Biochemist: The target is a DUF4115 domain-containing protein from Hydrogenophaga sp., possibly a single domain of it. Its site is a surface of beta strands and adjoining loops.

Target sequence: MPPVAPVAAPASGSLLTIAATGESWVEVVNGSGSVVIQRVLQAGDAVDFSSAPPYTVVLGRAEVAQVTVRGKPFDVTRYARNNVARFEVK

Starting minibinder, 82 residues: SPDEQIKIVRVPLPEGIVALFPFFIVDGRIDWVFVQLNKVKSEGRARRAARLSKRITAAVLKKAGIDPKDVSIKIVAEIENQ

Folding the sequences together gives this model.
Amino acid sequence: MPPVAPVAAPASGSLLTIAATGESWVEVVNGSGSVVIQRVLQAGDAVDFSSAPPYTVVLGRAEVAQVTVRGKPFDVTRYARNNVARFEVK
Amino acid sequence: SPDEQIKIVRVPLPEGIVALFPFFIVDGRIDWVFVQLNKVKSEGRARRAARLSKRITAAVLKKAGIDPKDVSIKIVAEIENQ
């Protein structure tokens, strides 16, 4: 358990990361309703988000997306139909 | 829920520009079109590539039996600052 009165943390890992191993549409809408990314990621591209959950995520080709949530691998294939995955990260 | 697909078509354009067309397909019809122009060297080149991409998009939609006015089209350019 962290201390009762946490100090401002140093730069830490992101709440949501998305790394592409191939071309995929990626769309992320944050908790404020703002579209924070809406583009095609290519192999080797990565994005991350920390500040405004919940995130609504659309992946156009789930098989080429490597997603982590709170530093842990997140299985997007459970949400995929025709390789399109839609899910929420709180 | 409807069957959906997002298919990316890669179209090389003049001057080394690559247009990425993620077609959003719902129940076998194109729902909307996004065009991403990569490797663009300037705003002037972006404008020419955008005009060409609009023509390509219209031709694709017409071949698919879709009036381009019924489809939302958004074009963005990622300009390489050199």

How do they meet?

Structural biologist: Every structure and binding effect here is a model prediction, not an experimental finding. Hydrophobic side chains on the binder's strands cover target Trp25 and Val40, with polar contacts around them. I'll label the target's residues as such; the rest are the binder's.

Biochemist: The first candidate has Asp3Asn, Trp32Arg and Pro68Val. What happens?

Structural biologist: Predicted binding is stronger, making this the incumbent. On strand 3, position 32 trades packing on target Trp25 for a salt bridge with target Glu27. Loop residue 3 loses its bridge to target Arg81, and position 68 has no steady contact either way. The new charge pair may help, but no substitution is isolated.

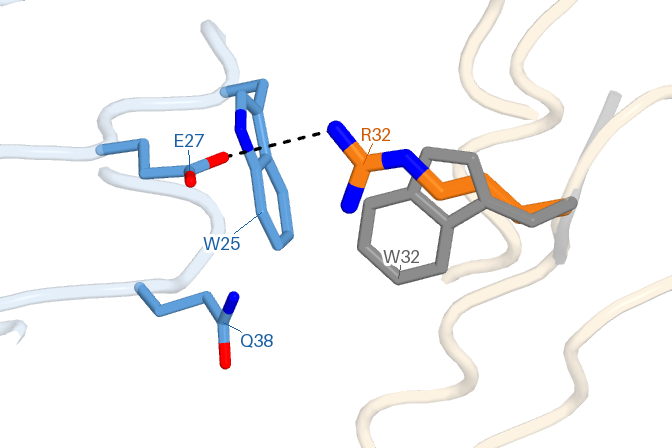
Trp32Arg near target Trp25, Glu27 and Gln38, with the old side chain gray, the new orange and target residues blue. These views use one predicted model apiece and draw its polar contacts as dashes; the text follows the consensus of the predictions, so the two can differ.

Biochemist: What about Ile8Phe, Gln36Met and Glu78Pro?

Structural biologist: Predicted binding is much weaker, with no reliable pose. In the incumbent, Ile8 lies against target Ser24 and Val40, and Gln36 hydrogen-bonds to that valine's backbone. Methionine's side chain cannot replace that bond, phenylalanine may crowd the site, and proline could disrupt strand 4.

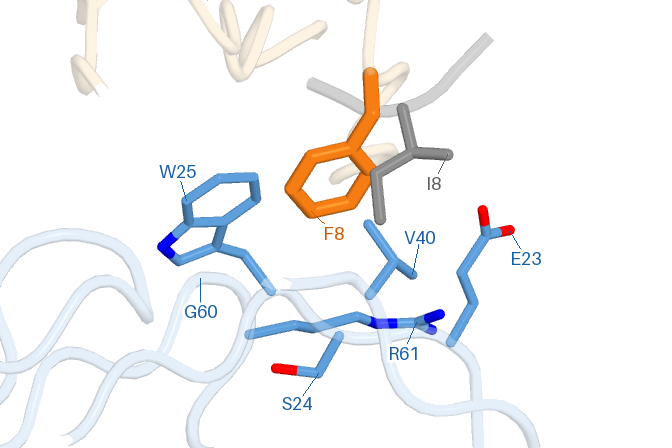
Ile8Phe amid target Glu23, Ser24, Trp25 and Val40.

Biochemist: And Ser1Pro with Glu4Gly?

Structural biologist: The pair weakens predicted binding. Position 1 had little contact to lose, but Glu4, on strand 1, formed a salt bridge with target Arg86. Glycine removes the charge and may loosen the strand.

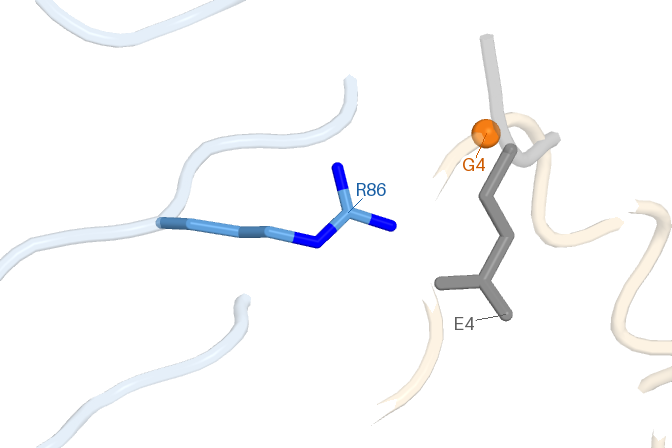
Glu4Gly beside target Arg86.

Biochemist: How do Ile6Leu and Phe34Trp fare?

Structural biologist: Much weaker binding is predicted, despite added contacts at positions 4 and 5. On strand 1, Leu6 keeps target Trp25 and Gly60 but loses target Val84. On strand 3, Trp34 still meets target Trp25 and Gln38. Side-chain shape may matter, though the contacts hardly explain so large a drop.

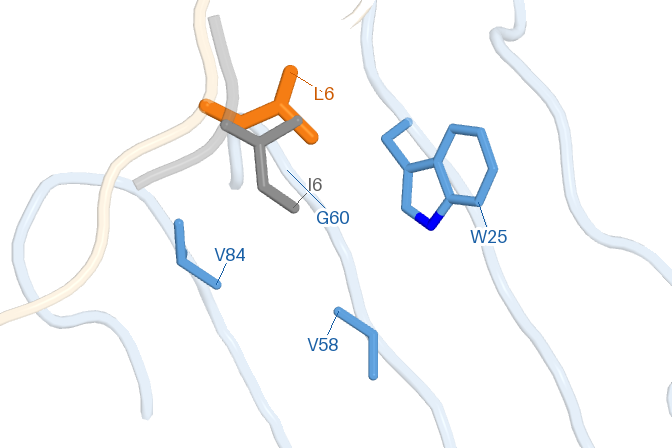
Ile6Leu among target Trp25, Val58, Gly60 and Val84.

Biochemist: Val18Ile alone?

Structural biologist: Predicted binding is essentially unchanged, so the incumbent stays. Neither side chain makes steady target contact from this spot on strand 2, and both are beta-branched and suit a strand.

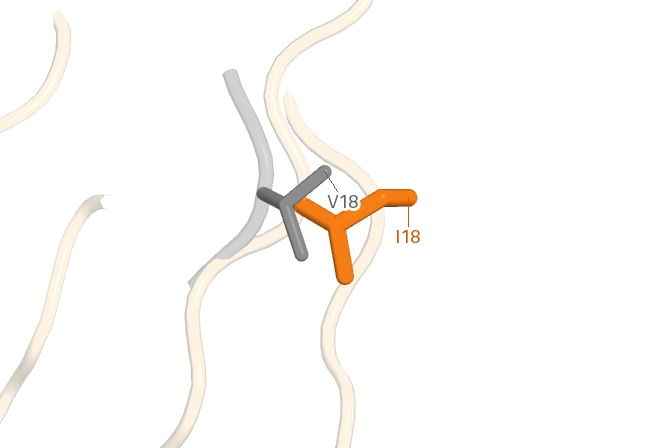
Val18Ile, with no target residue close enough to draw.

Biochemist: What does Gln5Met do?

Structural biologist: It strengthens predicted binding and is carried forward. Glutamine only grazed target Asn82 and Val84, whereas methionine rests against the asparagine. Asn3 and the backbone of Glu4 gain hydrogen bonds to target Asn82, and Glu4 packs against target Val84. The flexible, nonpolar side chain may help seat strand 1.

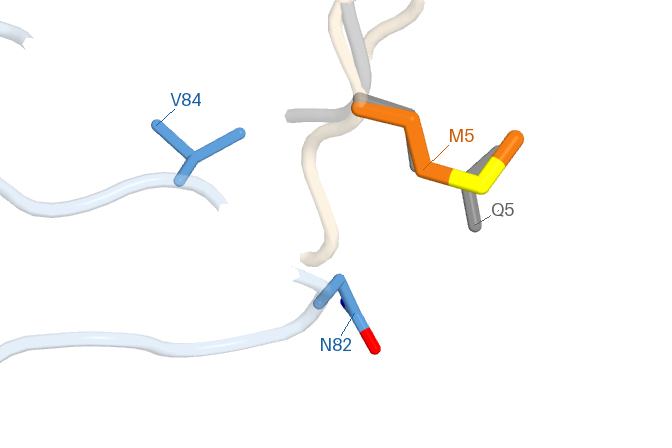
Gln5Met beside target Asn82 and Val84.

Biochemist: Then Met5Gln, Pro12Glu and Gln82Asn?

Structural biologist: Binding is predicted to be weaker. The methionine's packing and the neighboring hydrogen bonds to target Asn82 disappear, and new contacts with target Arg86 and Gln42 apparently don't compensate. Binder positions 12 and 82 have no steady contact before or after, though they could act indirectly.

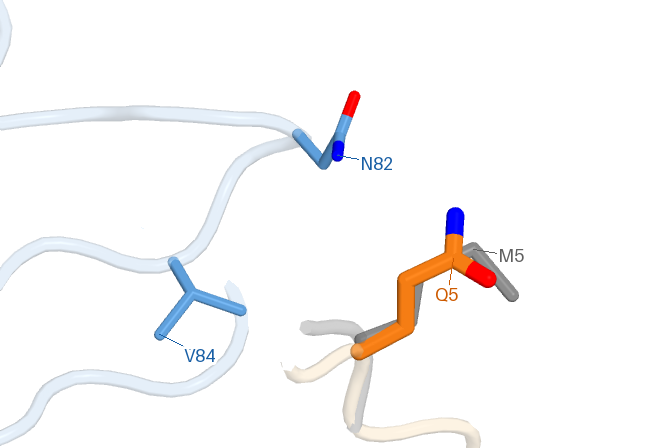
Met5Gln near target Asn82 and Val84.

Biochemist: What of Asn3Asp, Gln36Lys and Asn38Val?

Structural biologist: Predicted binding is far weaker, and no convincing pose emerges. The incumbent's Asn3 bonds to target Asn82, while its Asn38 only brushes target Gln42. Lysine replaces the amide that bonds to target Val40 and might be repelled by target Arg39, but the causes can't be separated.

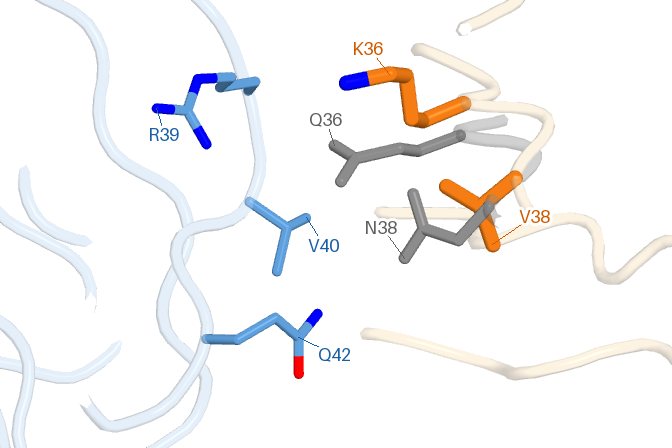
Gln36Lys and Asn38Val near target Arg39, Val40 and Gln42.

Biochemist: And Met5Gln with Asp31Val?

Structural biologist: This candidate has stronger predicted binding and becomes the incumbent. Gln5 again only skims target Asn82 and Val84, and position 31 has no steady contact as either residue. Since Asp31Val is all that separates this from the first candidate, it appears helpful. The contacts don't say why; perhaps valine stabilizes strand 3.

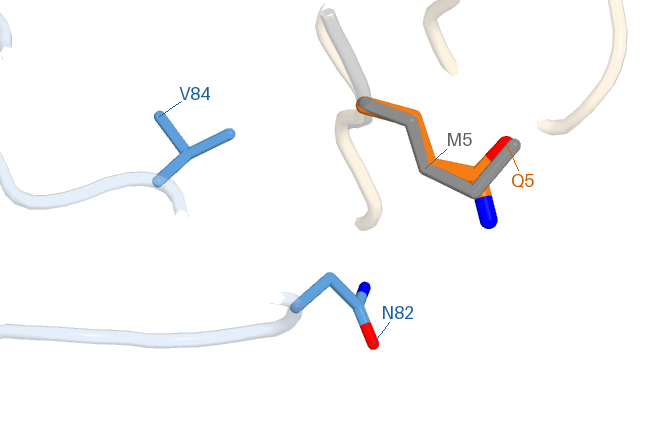
Met5Gln alongside target Asn82 and Val84.

Biochemist: How about Glu4Gln and Phe34Met?

Structural biologist: Together they give weaker predicted binding. Gln4 offers target Arg86 a hydrogen bond in place of a salt bridge, and loses its hold on target Asn82 and Val84. Ser1 also releases target Arg81. Met34 keeps phenylalanine's partners, so the missing charge is a plausible, unproven cause.

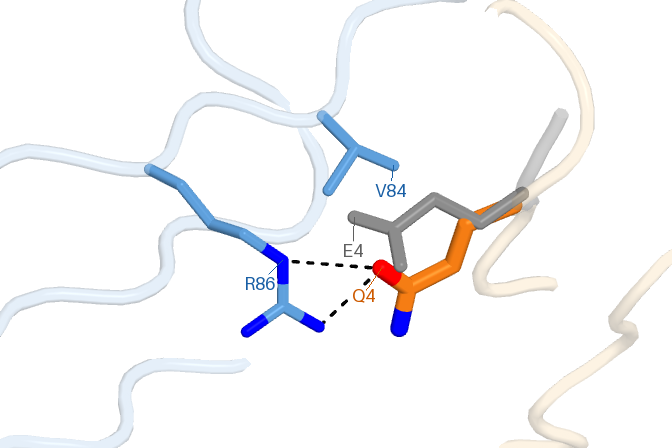
Glu4Gln beside target Val84 and Arg86.

Biochemist: Leu20Pro by itself?

Structural biologist: Predicted binding becomes far weaker, with no trustworthy pose. Leu20 sat against target Val40 from strand 2. Proline is shorter and lacks a backbone NH, so it probably damages both that packing and the sheet.

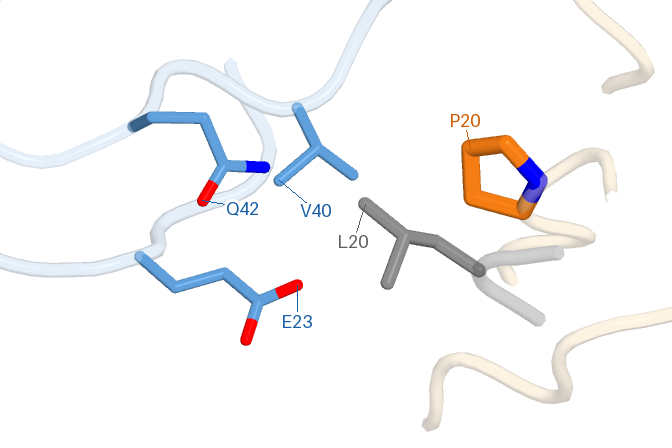
Leu20Pro near target Glu23, Val40 and Gln42.

Biochemist: What follows from Ile6Val and Phe34Leu?

Structural biologist: Weaker predicted binding. Val6 retains target Gly60 but no longer reaches target Trp25 or Val84, suggesting it is too short. Leu34 keeps the same partners as phenylalanine, while Lys74 loses its hydrogen bond to target Gln38.

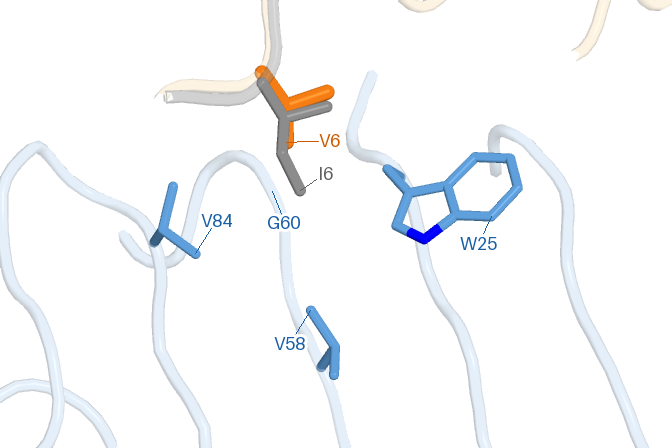
Ile6Val among target Trp25, Val58, Gly60 and Val84.

Biochemist: Ser1Asp and Phe24Leu?

Structural biologist: Predicted binding is weaker here. Asp1 turns a hydrogen bond with target Arg81 into a salt bridge, but on strand 2, Leu24 leaves target Trp25 and merely grazes target Arg86. Losing the aromatic packing may outweigh the added charge pair.

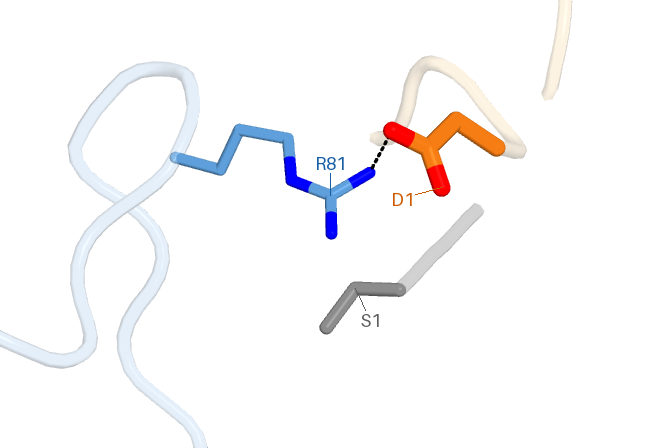
Ser1Asp near target Arg81, with the old binder laid onto the new pose.

Biochemist: What about Gln36Tyr alone?

Structural biologist: It weakens predicted binding. Glutamine lay against target Arg39 and Val40 and bonded to the latter's backbone; tyrosine makes no steady contact. Pro22 also loses target Val40, and Glu78 its bridge to target Arg39. A rigid ring seems a poor replacement for the slender amide.

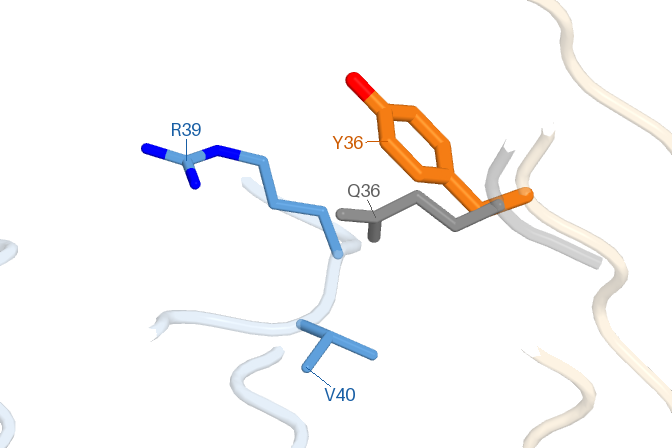
Gln36Tyr beside target Arg39 and Val40.

Biochemist: And Gln5His with Ile6Trp?

Structural biologist: The prediction is for much weaker binding. His5 scarcely engages the target. Trp6 keeps target Trp25 and Gly60 and adds target Ser24 and Arg61, but abandons target Val84, while Glu78 loses its salt bridge. The bulky ring may shift the binder out of position.

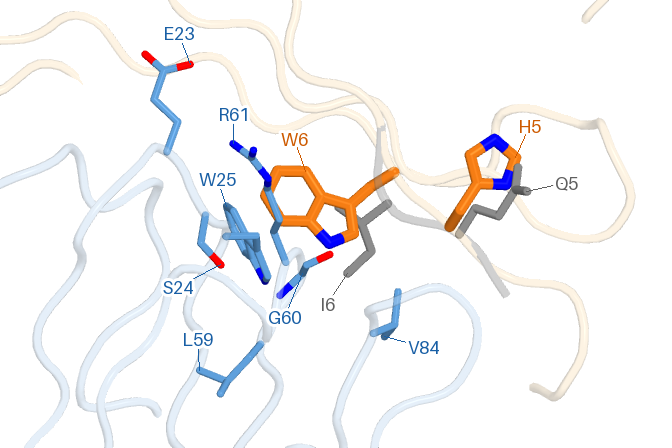
Ile6Trp and Gln5His near target Ser24, Trp25, Gly60, Arg61 and Val84.

Biochemist: Phe34Leu with Gln36Asn?

Structural biologist: Predicted binding is substantially weaker. Leu34 still meets target Trp25 and Gln38. Asn36 preserves the backbone hydrogen bond but loses the packing on target Arg39 and Val40, and Glu78's bridge goes too. Glutamine's length may matter as well as its amide.

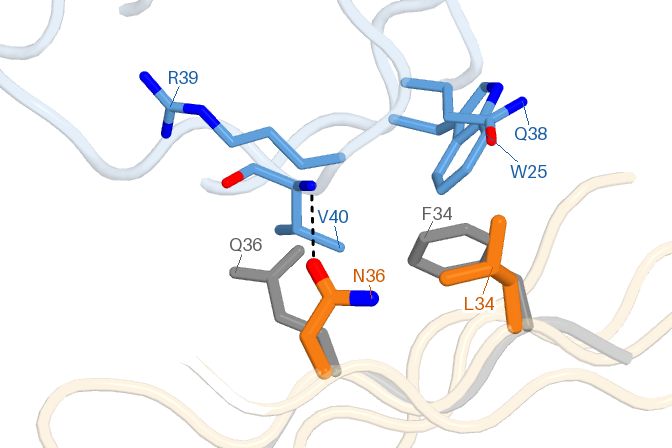
Gln36Asn and Phe34Leu near target Trp25, Gln38, Arg39 and Val40.

Biochemist: How do Ile6Val, Leu20Ile and Arg32Met do?

Structural biologist: Far weaker binding is predicted, without a dependable pose. The substitutions shorten the side chain at target Trp25, reshape one at target Val40 and remove the charge facing target Glu27. Any could contribute.

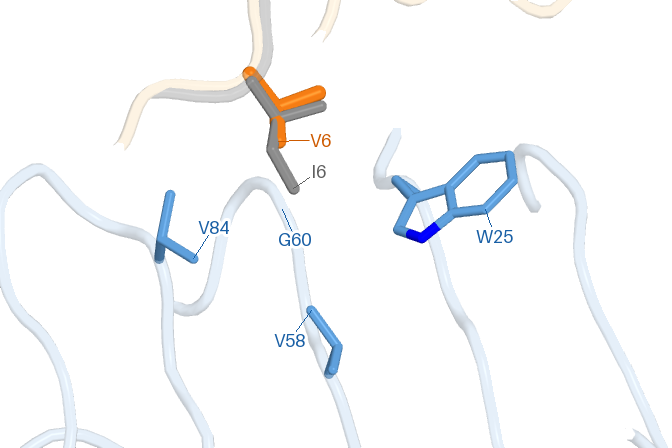
Ile6Val near target Trp25, Val58, Gly60 and Val84.

Biochemist: And Glu4Ser, Ile6Glu and Glu78Val?

Structural biologist: These leave predicted binding much weaker and the pose uncertain. The acidic partners of target Arg86 and Arg39 are gone, and a charge replaces isoleucine in a hydrophobic patch, where burying it would probably be costly.

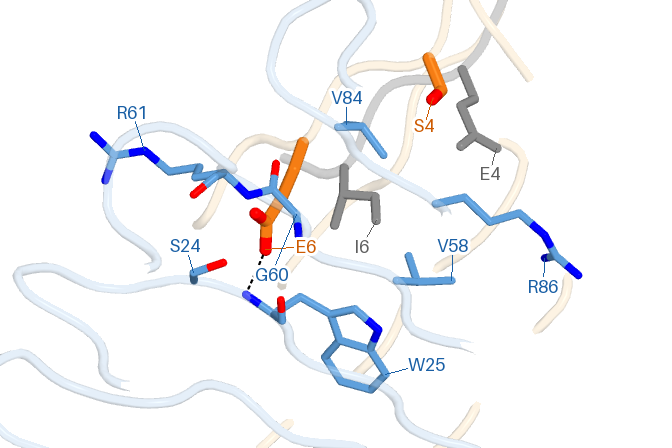
Ile6Glu and Glu4Ser near target Trp25, Gly60, Val84 and Arg86.

Biochemist: Which design is best overall?

Structural biologist: The candidate carrying Asp3Asn, Asp31Val, Trp32Arg and Pro68Val. Its predicted binding is much stronger than the starting design's, and its interface is modelled with confidence.

Final sequence: SPNEQIKIVRVPLPEGIVALFPFFIVDGRIVRVFVQLNKVKSEGRARRAARLSKRITAAVLKKAGIDVKDVSIKIVAEIENQ

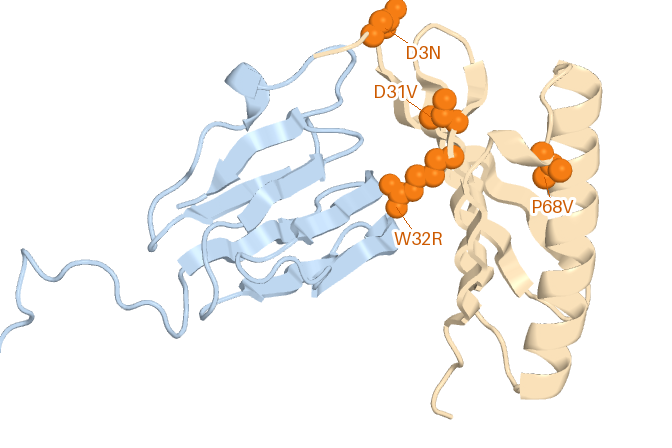
The final complex, with the target pale blue, the binder pale orange and side chains that differ from the start as orange spheres.

Biochemist: So what does this target want?

Structural biologist: The predictions favor hydrophobic cover for target Trp25 from Ile6, Pro22, Phe24 and Phe34, and for target Val40 from Ile8, Leu20 and Pro22. Isoleucine seems the right shape at position 6, spanning target Trp25, Gly60 and Val84. Position 36 favors glutamine, which both packs and bonds to the target backbone.

Around that center, the favored design matches charges: Glu4 with target Arg86, Arg10 with target Glu23, Arg32 with target Glu27 and Glu78 with target Arg39. Away from direct contact, valine is preferred to aspartate at position 31.

The predictions argue against new prolines in the contacting strands, a large ring at position 36, resizing or charging position 6, and removing the acid at position 4. Apart from Leu20Pro and Gln36Tyr, those warnings rest on combined substitutions and are less certain.